# Reshaping a minibinder against a Pantoea antitoxin

The binder covers a mixed surface on an antitoxin from Pantoea: strands bearing exposed hydrophobic side chains, neighbouring loops, and a helix with both small nonpolar and charged residues. A 69-residue helical minibinder meets this surface mainly through its second and third helices. All structures and outcomes here are predictions rather than measurements, and real binding may differ.

Target sequence: MRYPVDVIPSSCGFIIFCRDIPEAQGHGETSECALQNCRETLIAVLDDRFTAREAIPLPGEVDGHFIDVPLSIAAKVLLLNEVVEQGVSNSELAKRIGLPRQEITRILNLNHTTKIDTIQKAMSALGKTLMLRVC

Starting binder: SRAEELIEEFFKLFDRFPFPGSAFKKYKKVLKELKEMGDEEEMKELRKEFRARVPEKVEKILEEFKENQ

The predicted pose of the binder on its target:
């Protein structure tokens, strides 16, 4: 999952911002520093979207610079978006999967590691199939 | 109210930052304070306004850079 970014030179270095997630941006003296700062802010913004239970904009086409989101985070993003789209509560999802509600809270939290098979089980309970692709 | 004062004070500070990313740490701190106060609606308002204000500030920076070339 790769989010396209714009790299803008400035008098004080570089500004990098994510096209699809407007609050995600960074600045630094070098483009490398600005990119790392933007990446850190992007992850923190995603974390806030999980806390708020709000859909995360999916990336548009990459035509230049980008930030690569780890596959483990990307899988949780797709799950969050489906949960929000269907309006399914943690309690209802827990019931469908046969897990404690506390475990659903952990699955929908970027600060907890979740096995991919657990994420697939959650997606299946929402009537969806999580698919992997090698490009 | 105290929650409205926190949000107003944050955006006064936000307007003074040259880069909107410099305000992100303070933004998260205000969200945490609002959560501790139980002000869920004010949290929604802060998120909504911040998401609108960041791209406006970025666009202004881009316009100023383009004009100075």
């Amino acid at each position: 999952m790769r989010y396209p970014v714009d790299v803008i030179p400035s008098s004080c270095g570089f500004i990098i911002f994510c096209r699809d997630i407007p609050e995600a941006q960074g600045h630094g003296e070098t483009s490398e520093c600005a990119l790392q700062n933007c990446r850190e802010t992007l992850i923190a913004v995603l974390d806030d979207r999980f806390t708020a239970r709000e859909a995360i904009p999916l990336p548009g086409e990459v035509d230049g610079h980008f930030i690569d989101v780890p596959l483990s985070i990307a899988a949780k993003v797709l799950l969050l978006n489906e949960v929000v789209e269907q309006g399914v509560s943690n309690s209802e999802l827990a019931k469908r999967i046969g897990l404690p509600r506390q475990e659903i809270t952990r699955i929908l939290n970027l600060n907890h590691t979740t096995k991919i098979d657990t994420i697939q089980k959650a997606m299946s309970a929402l009537g969806k199939t999580l698919m992997l692709r090698v490009c | 109210s105290r929650a409205e004062e926190l949000i107003e004070e944050f955006f006064k500070l936000f307007d003074r930052f040259p880069f909107p990313g410099s305000a992100f740490k303070k933004y998260k701190k205000v969200l945490k304070e609002l959560k501790e106060m139980g002000d869920e609606e004010e949290m929604k308002e802060l998120r909504k306004e911040f998401r609108a204000r960041v791209p406006e500030k970025v666009e202004k920076i881009l316009e100023e850079f383009k004009e100075n070339q």

Each design applies swaps to the parent, the best binder so far. Swaps carry forward only when their design becomes the parent.

## Design 1

Phe19 to Tyr, Phe24 to Leu and Arg51 to Phe alter three contact sites. Phe19 lies against target Ile15 and His27, Phe24 covers target Thr41, Ala44 and Val45, and Arg51 forms salt bridges with target Glu23, Asp48 and Glu54.

The modelled interface deteriorates sharply, and the binder cannot be reliably placed. Removing a positive charge from an acidic cluster is a plausible cause, though the other swaps may contribute.

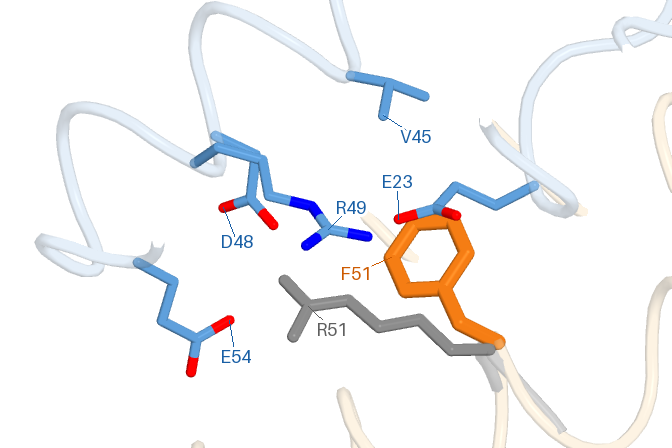
Arg51 to Phe on the parent's pose, with the old side chain gray, the new one orange, and target Glu23, Asp48, Arg49 and Glu54 blue. Dashes in these pictures mark polar contacts in a single prediction; a bond that most other predictions lack is treated as absent in the text.

## Design 2

Phe24 to Tyr and Val58 to Thr each introduce a hydroxyl. Phe24 rests on the target helix, and Val58 on target Phe17.

The modelled interface improves, making this the parent. Both side chains keep their packing, while Tyr24 hydrogen-bonds to the backbone of target Val45 and Thr58 to target Gln25. Adding polar contacts with little change of shape probably helps, although neither swap is tested alone.

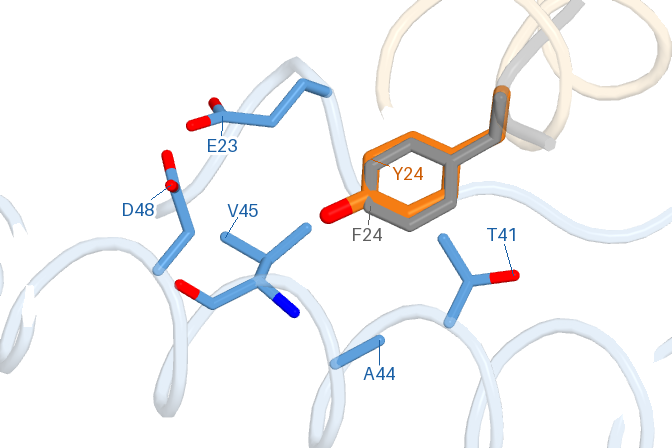
Phe24 to Tyr beside target Thr41, Ala44 and Val45.

## Design 3

The swaps are Pro20 to Ser, Tyr24 to Phe and Arg47 to Tyr. Pro20 touches target Gln25, Tyr24 sits on the target helix, and Arg47 pairs with target Asp48 while leaning on target Ala52.

A large deterioration follows, leaving no dependable model of the interface. Since Phe24 is tolerated in the starting binder, losing the salt bridge or proline's rigidity seems the likelier cause.

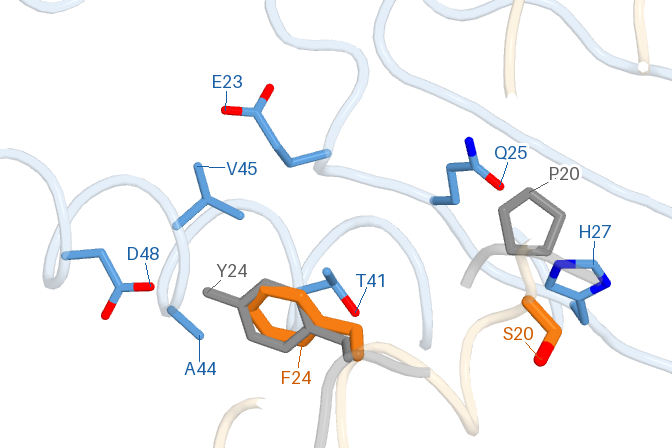
Tyr24 to Phe and Pro20 to Ser near target Gln25, Thr41 and Val45.

## Design 4

Glu59 to Pro and Leu62 to Lys both fall in the third helix. Glu59 has no steady partner, whereas Leu62 touches target Ile8.

The modelled interface deteriorates. Pro59 only grazes the strands, Lys62 makes no lasting contact, and binder Ile61 leaves target Ile15. Proline lacks the backbone hydrogen that helical bonding needs, so it may distort this stretch and mask the lysine's own effect.

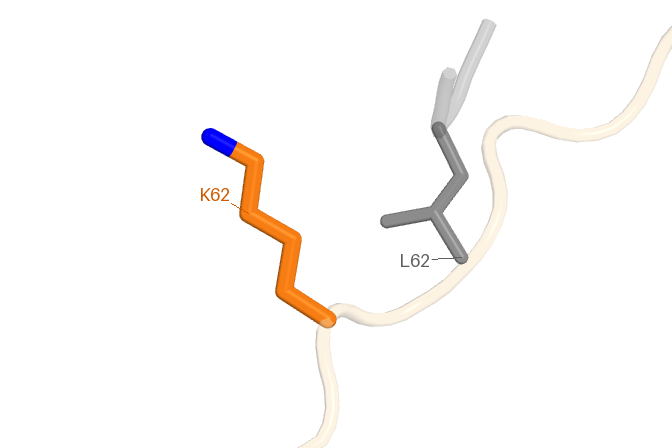
Leu62 to Lys, with the parent laid onto the new pose and no target residue near enough to draw.

## Design 5

Tyr24 to Phe, on the target helix, accompanies Arg47 to Trp and Arg51 to Phe. Between them, the arginines pair with target Asp48, Glu23 and Glu54.

Here the modelled interface deteriorates severely, and no convincing arrangement emerges. Aromatic rings cannot replace salt bridges, which suggests that this acidic patch needs charge more than bulk.

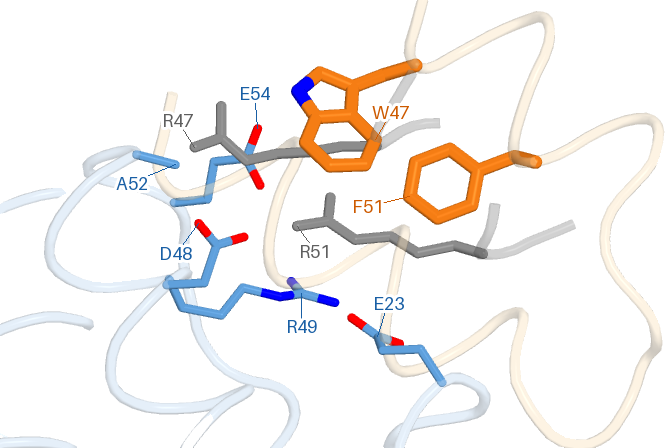
Arg51 to Phe and Arg47 to Trp on the parent's pose, near target Glu23, Asp48 and Glu54.

## Design 6

This design combines Phe19 to Leu, Tyr27 to Leu, Arg51 to Pro and Phe65 to Tyr. Phe19 contacts target Cys12, Ile15 and His27, and Tyr27 brushes target Asp48. Arg51 bridges target Glu23 and Glu54, while Phe65 covers target Pro9 and Ser10.

The modelled interface deteriorates greatly, with the binder's position uncertain. Pro51 is a natural suspect, since it removes a charge and may also break the helix.

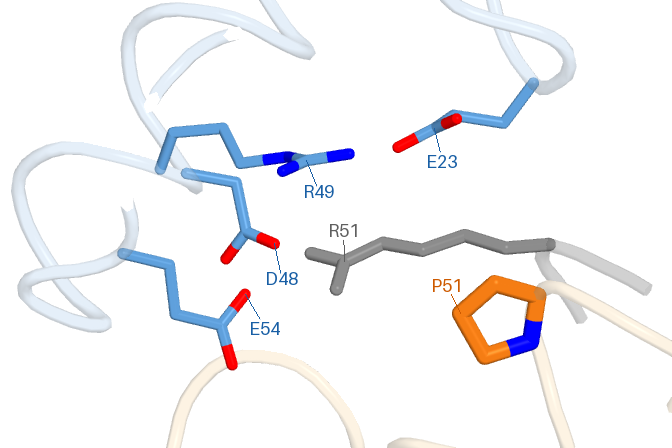
Arg51 to Pro on the parent's pose, facing target Glu23, Arg49 and Glu54.

## Design 7

Tyr24 to Met replaces the ring on target Thr41, Ala44 and Val45. Lys28 to Arg alters a glancing contact with target Ala44 and Asp48, and Arg47 to Lys changes that aspartate's salt-bridge partner.

The result is a deterioration of the modelled interface. Met24 reaches only target Glu23 and Thr41. Arg28 takes over target Asp48, and Lys47 turns to target Glu54. The rearranged charges may not repay the lost ring packing.

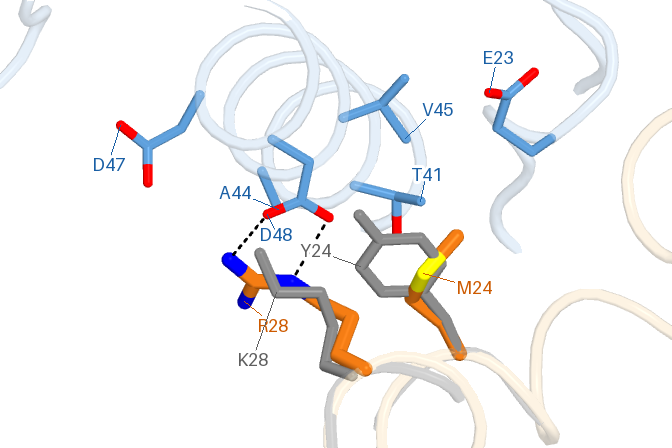
Tyr24 to Met and Lys28 to Arg near target Glu23, Thr41, Ala44 and Asp48.

## Design 8

Next come Lys28 to Leu, Phe65 to Leu and Lys66 to Arg. Lys28 skims the target helix, Phe65 lies on target Pro9 and Ser10, and Lys66 has no regular partner.

With these swaps the modelled interface improves, and all three enter the parent. Leu28 and Leu65 touch the target only lightly, and Arg66 remains free. Binder Leu62 gains target Phe17, but other packing is lost, so the contacts do not readily explain the gain.

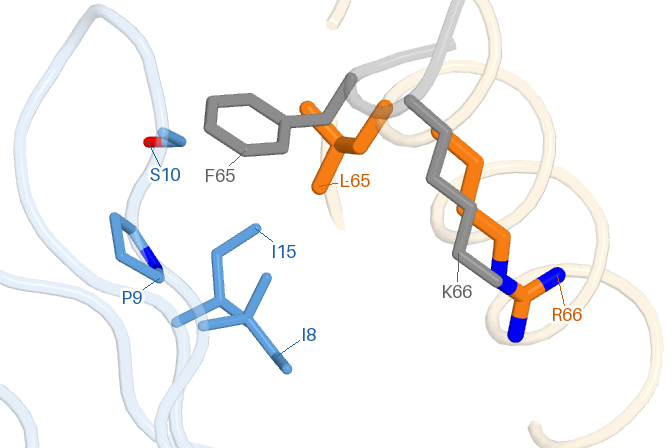
Phe65 to Leu and Lys66 to Arg beside target Ile8, Pro9, Ser10 and Ile15.

## Design 9

Leu13 to Ala joins Pro55 to Val and Leu62 to Lys. Leu13 has no steady target contact, Pro55 meets target Pro22, and Leu62 spans target Ile8 and Phe17.

The modelled interface deteriorates markedly. The binder shifts: Val55 adds target Glu23, Lys62 keeps only target Phe17, and binder Tyr24 leaves target Thr41 and Ala44. Shrinking Leu13 or replacing the proline may change how the helices sit together.

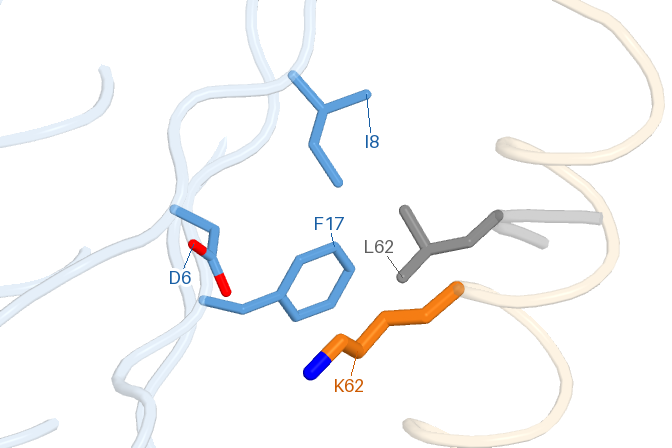
Leu62 to Lys near target Asp6, Ile8 and Phe17.

## Design 10

Phe50 to Trp, Pro55 to Val and Leu62 to Phe run along the third helix. The old residues touch target Glu23, Pro22, and Ile8 with Phe17, respectively.

Deterioration of the modelled interface is large, and the pose moves. Trp50 loses its partner, Val55 retains target Pro22, and Phe62 lies on target Asp6 and Phe17. Larger rings may fit poorly, although Val55 is common to both shifted designs.

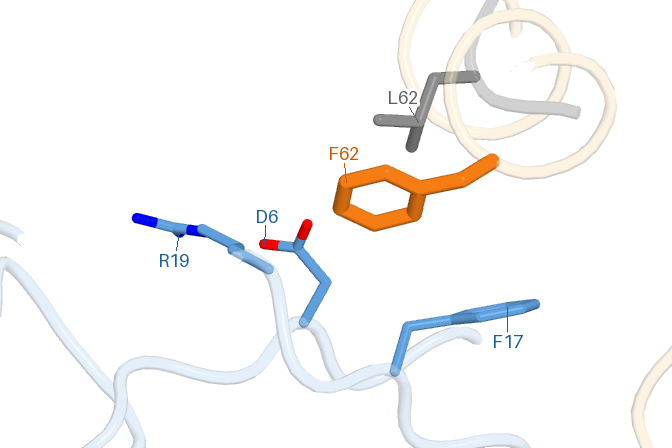
Leu62 to Phe, with the parent laid onto the new pose, near target Asp6, Phe17 and Arg19.

## Design 11

Phe19 to Leu and Phe50 to Asp replace two rings, the first on target Ile15 and His27, the second on target Glu23.

The modelled interface deteriorates steeply, giving no trustworthy placement. Asp50 would put a negative charge near a glutamate, and leucine may cover the strands less well than a flat ring.

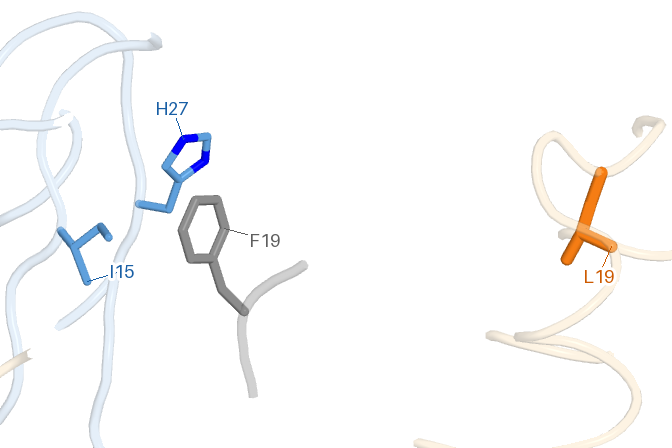
Phe19 to Leu on the parent's pose, beside target Ile15 and His27.

## Design 12

Tyr27 to Trp, Leu31 to Lys, Ile61 to Trp and Leu65 to Glu all alter light contacts. The first two residues brush target Asp48, and the others lie near target Ile15.

Overall, the modelled interface deteriorates greatly. Trp27 and Lys31 engage target Asp48, and Trp61 covers target Ile8, Ser10 and Ile15, yet binder Val54 loses target Pro22. Added bulk may disturb the central fit, and Glu65 may suit its partly nonpolar surroundings poorly.

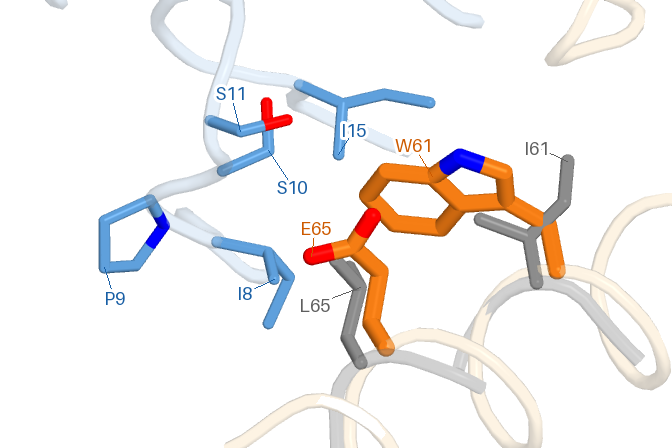
Ile61 to Trp and Leu65 to Glu near target Ile8, Pro9, Ser10 and Ile15.

## Design 13

Leu31 to Val and Lys35 to Tyr change faint contacts with target Asp48 and Thr51. Phe50 to Trp enlarges the ring on target Glu23, and Leu65 to Arg changes a loose contact around target Ile8.

The modelled interface deteriorates sharply. Trp50 keeps target Glu23, while Arg65 meets target Ile8 and hydrogen-bonds to the backbone of target Pro9. These contacts offer little explanation, though both designs containing Trp50 fare badly.

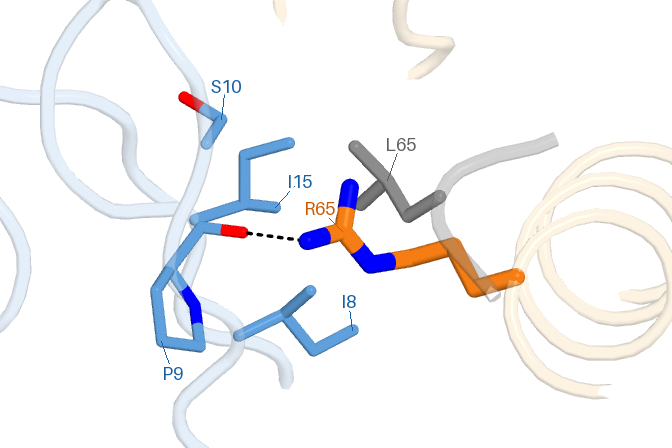
Leu65 to Arg beside target Ile8, Pro9 and Ser10.

## Design 14

The swaps are Tyr24 to Trp, Leu31 to Lys and Leu62 to Met. Tyr24 covers target Glu23 and the target helix, Leu31 grazes target Asp48, and Leu62 touches target Ile8 and Phe17.

Relative to the parent, the modelled interface deteriorates. Trp24 extends to target Asp48, Lys31 pairs with that aspartate, and Met62 preserves the old packing. However, binder Phe50, Val54 and Pro55 lose their hold on target Glu23 and Pro22, suggesting that the second helix gains at the third's expense.

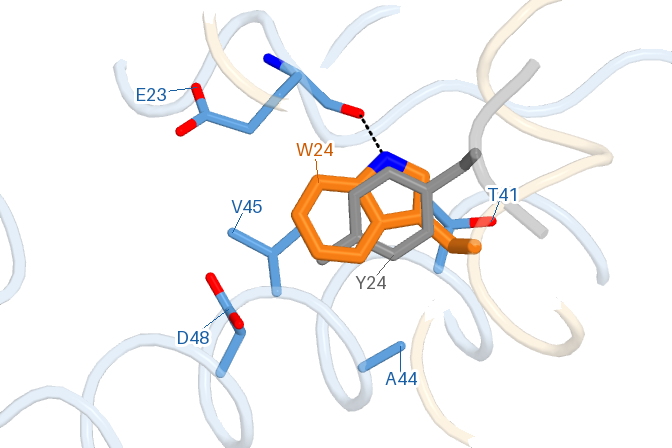
Tyr24 to Trp against target Glu23, Thr41, Ala44, Val45 and Asp48.

## Design 15

Phe19 to Asp replaces the ring on target Ile15 and His27, while Arg47 to Val replaces the partner of target Asp48 and Ala52.

A severe deterioration leaves the modelled interface without a reliable geometry. Aspartate is probably costly to bury against isoleucine, and valine cannot form the salt bridge.

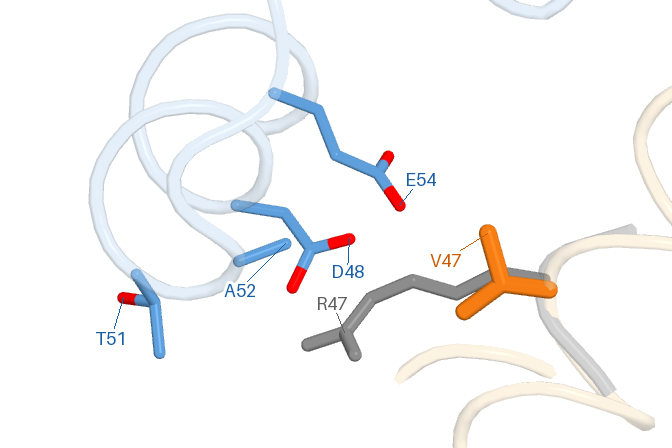
Arg47 to Val on the parent's pose, near target Asp48, Thr51, Ala52 and Glu54.

## Design 16

This design makes binder Phe17 to Ala, Ile61 to Val, Leu62 to Lys and Gln69 to Asn. The first and last have no steady partners. Ile61 brushes target Ile15, and Leu62 rests on target Ile8 and Phe17.

The modelled interface improves, and the swaps are kept. Lys62 preserves leucine's packing and adds a salt bridge to target Asp6, while Asn69 hydrogen-bonds to the backbone of target Pro9. Either may help. Lys62 lacks this bridge in Designs 4 and 9, so its value probably depends on the surrounding residues.

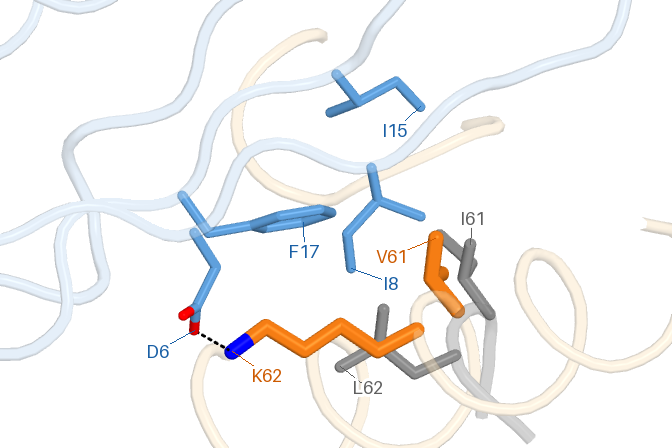
Leu62 to Lys and Ile61 to Val near target Asp6, Ile8, Ile15 and Phe17.

## The resulting binder

Design 16 is the best overall, with a confidently modelled interface that improves greatly on the start. It carries Ala17, Tyr24, Leu28, Thr58, Val61, Lys62, Leu65, Arg66 and Asn69.

Final binder: SRAEELIEEFFKLFDRAPFPGSAYKKYLKVLKELKEMGDEEEMKELRKEFRARVPEKTEKVKEELRENN

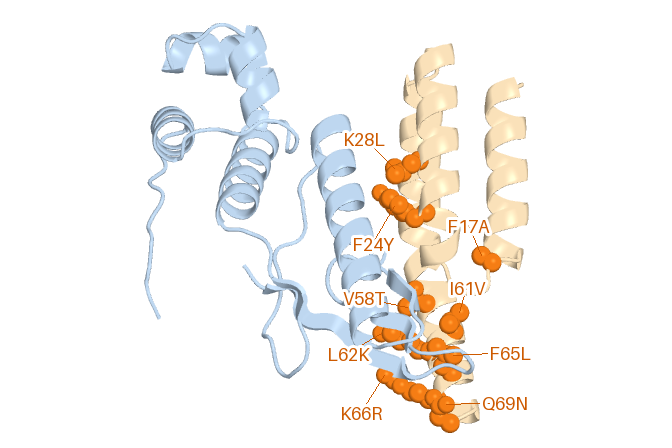
The final complex, with the target pale blue, the binder pale orange and side chains that differ from the start as orange spheres.

## What this target wants

The predictions favor aromatic rings at binder positions 19, 24 and 50, covering target Ile15 and His27, the target helix, and target Glu23, respectively. They favor arginines at 47 and 51 opposite target Asp48, Glu23 and Glu54, and compact Val54 and Pro55 against target Pro22. Along the strands, the preferred binder combines packing with polar contacts through Thr58, Lys62 and Asn69, supported by nonpolar Leu65.

Because swaps come in groups, individual preferences remain inferences. The predictions disfavor designs that replace Phe19 or either central arginine, add proline to the third helix, place acids near acidic or nonpolar patches, or introduce tryptophan at the interface. Extra contacts at the edges appear to be worth little when the central packing loosens.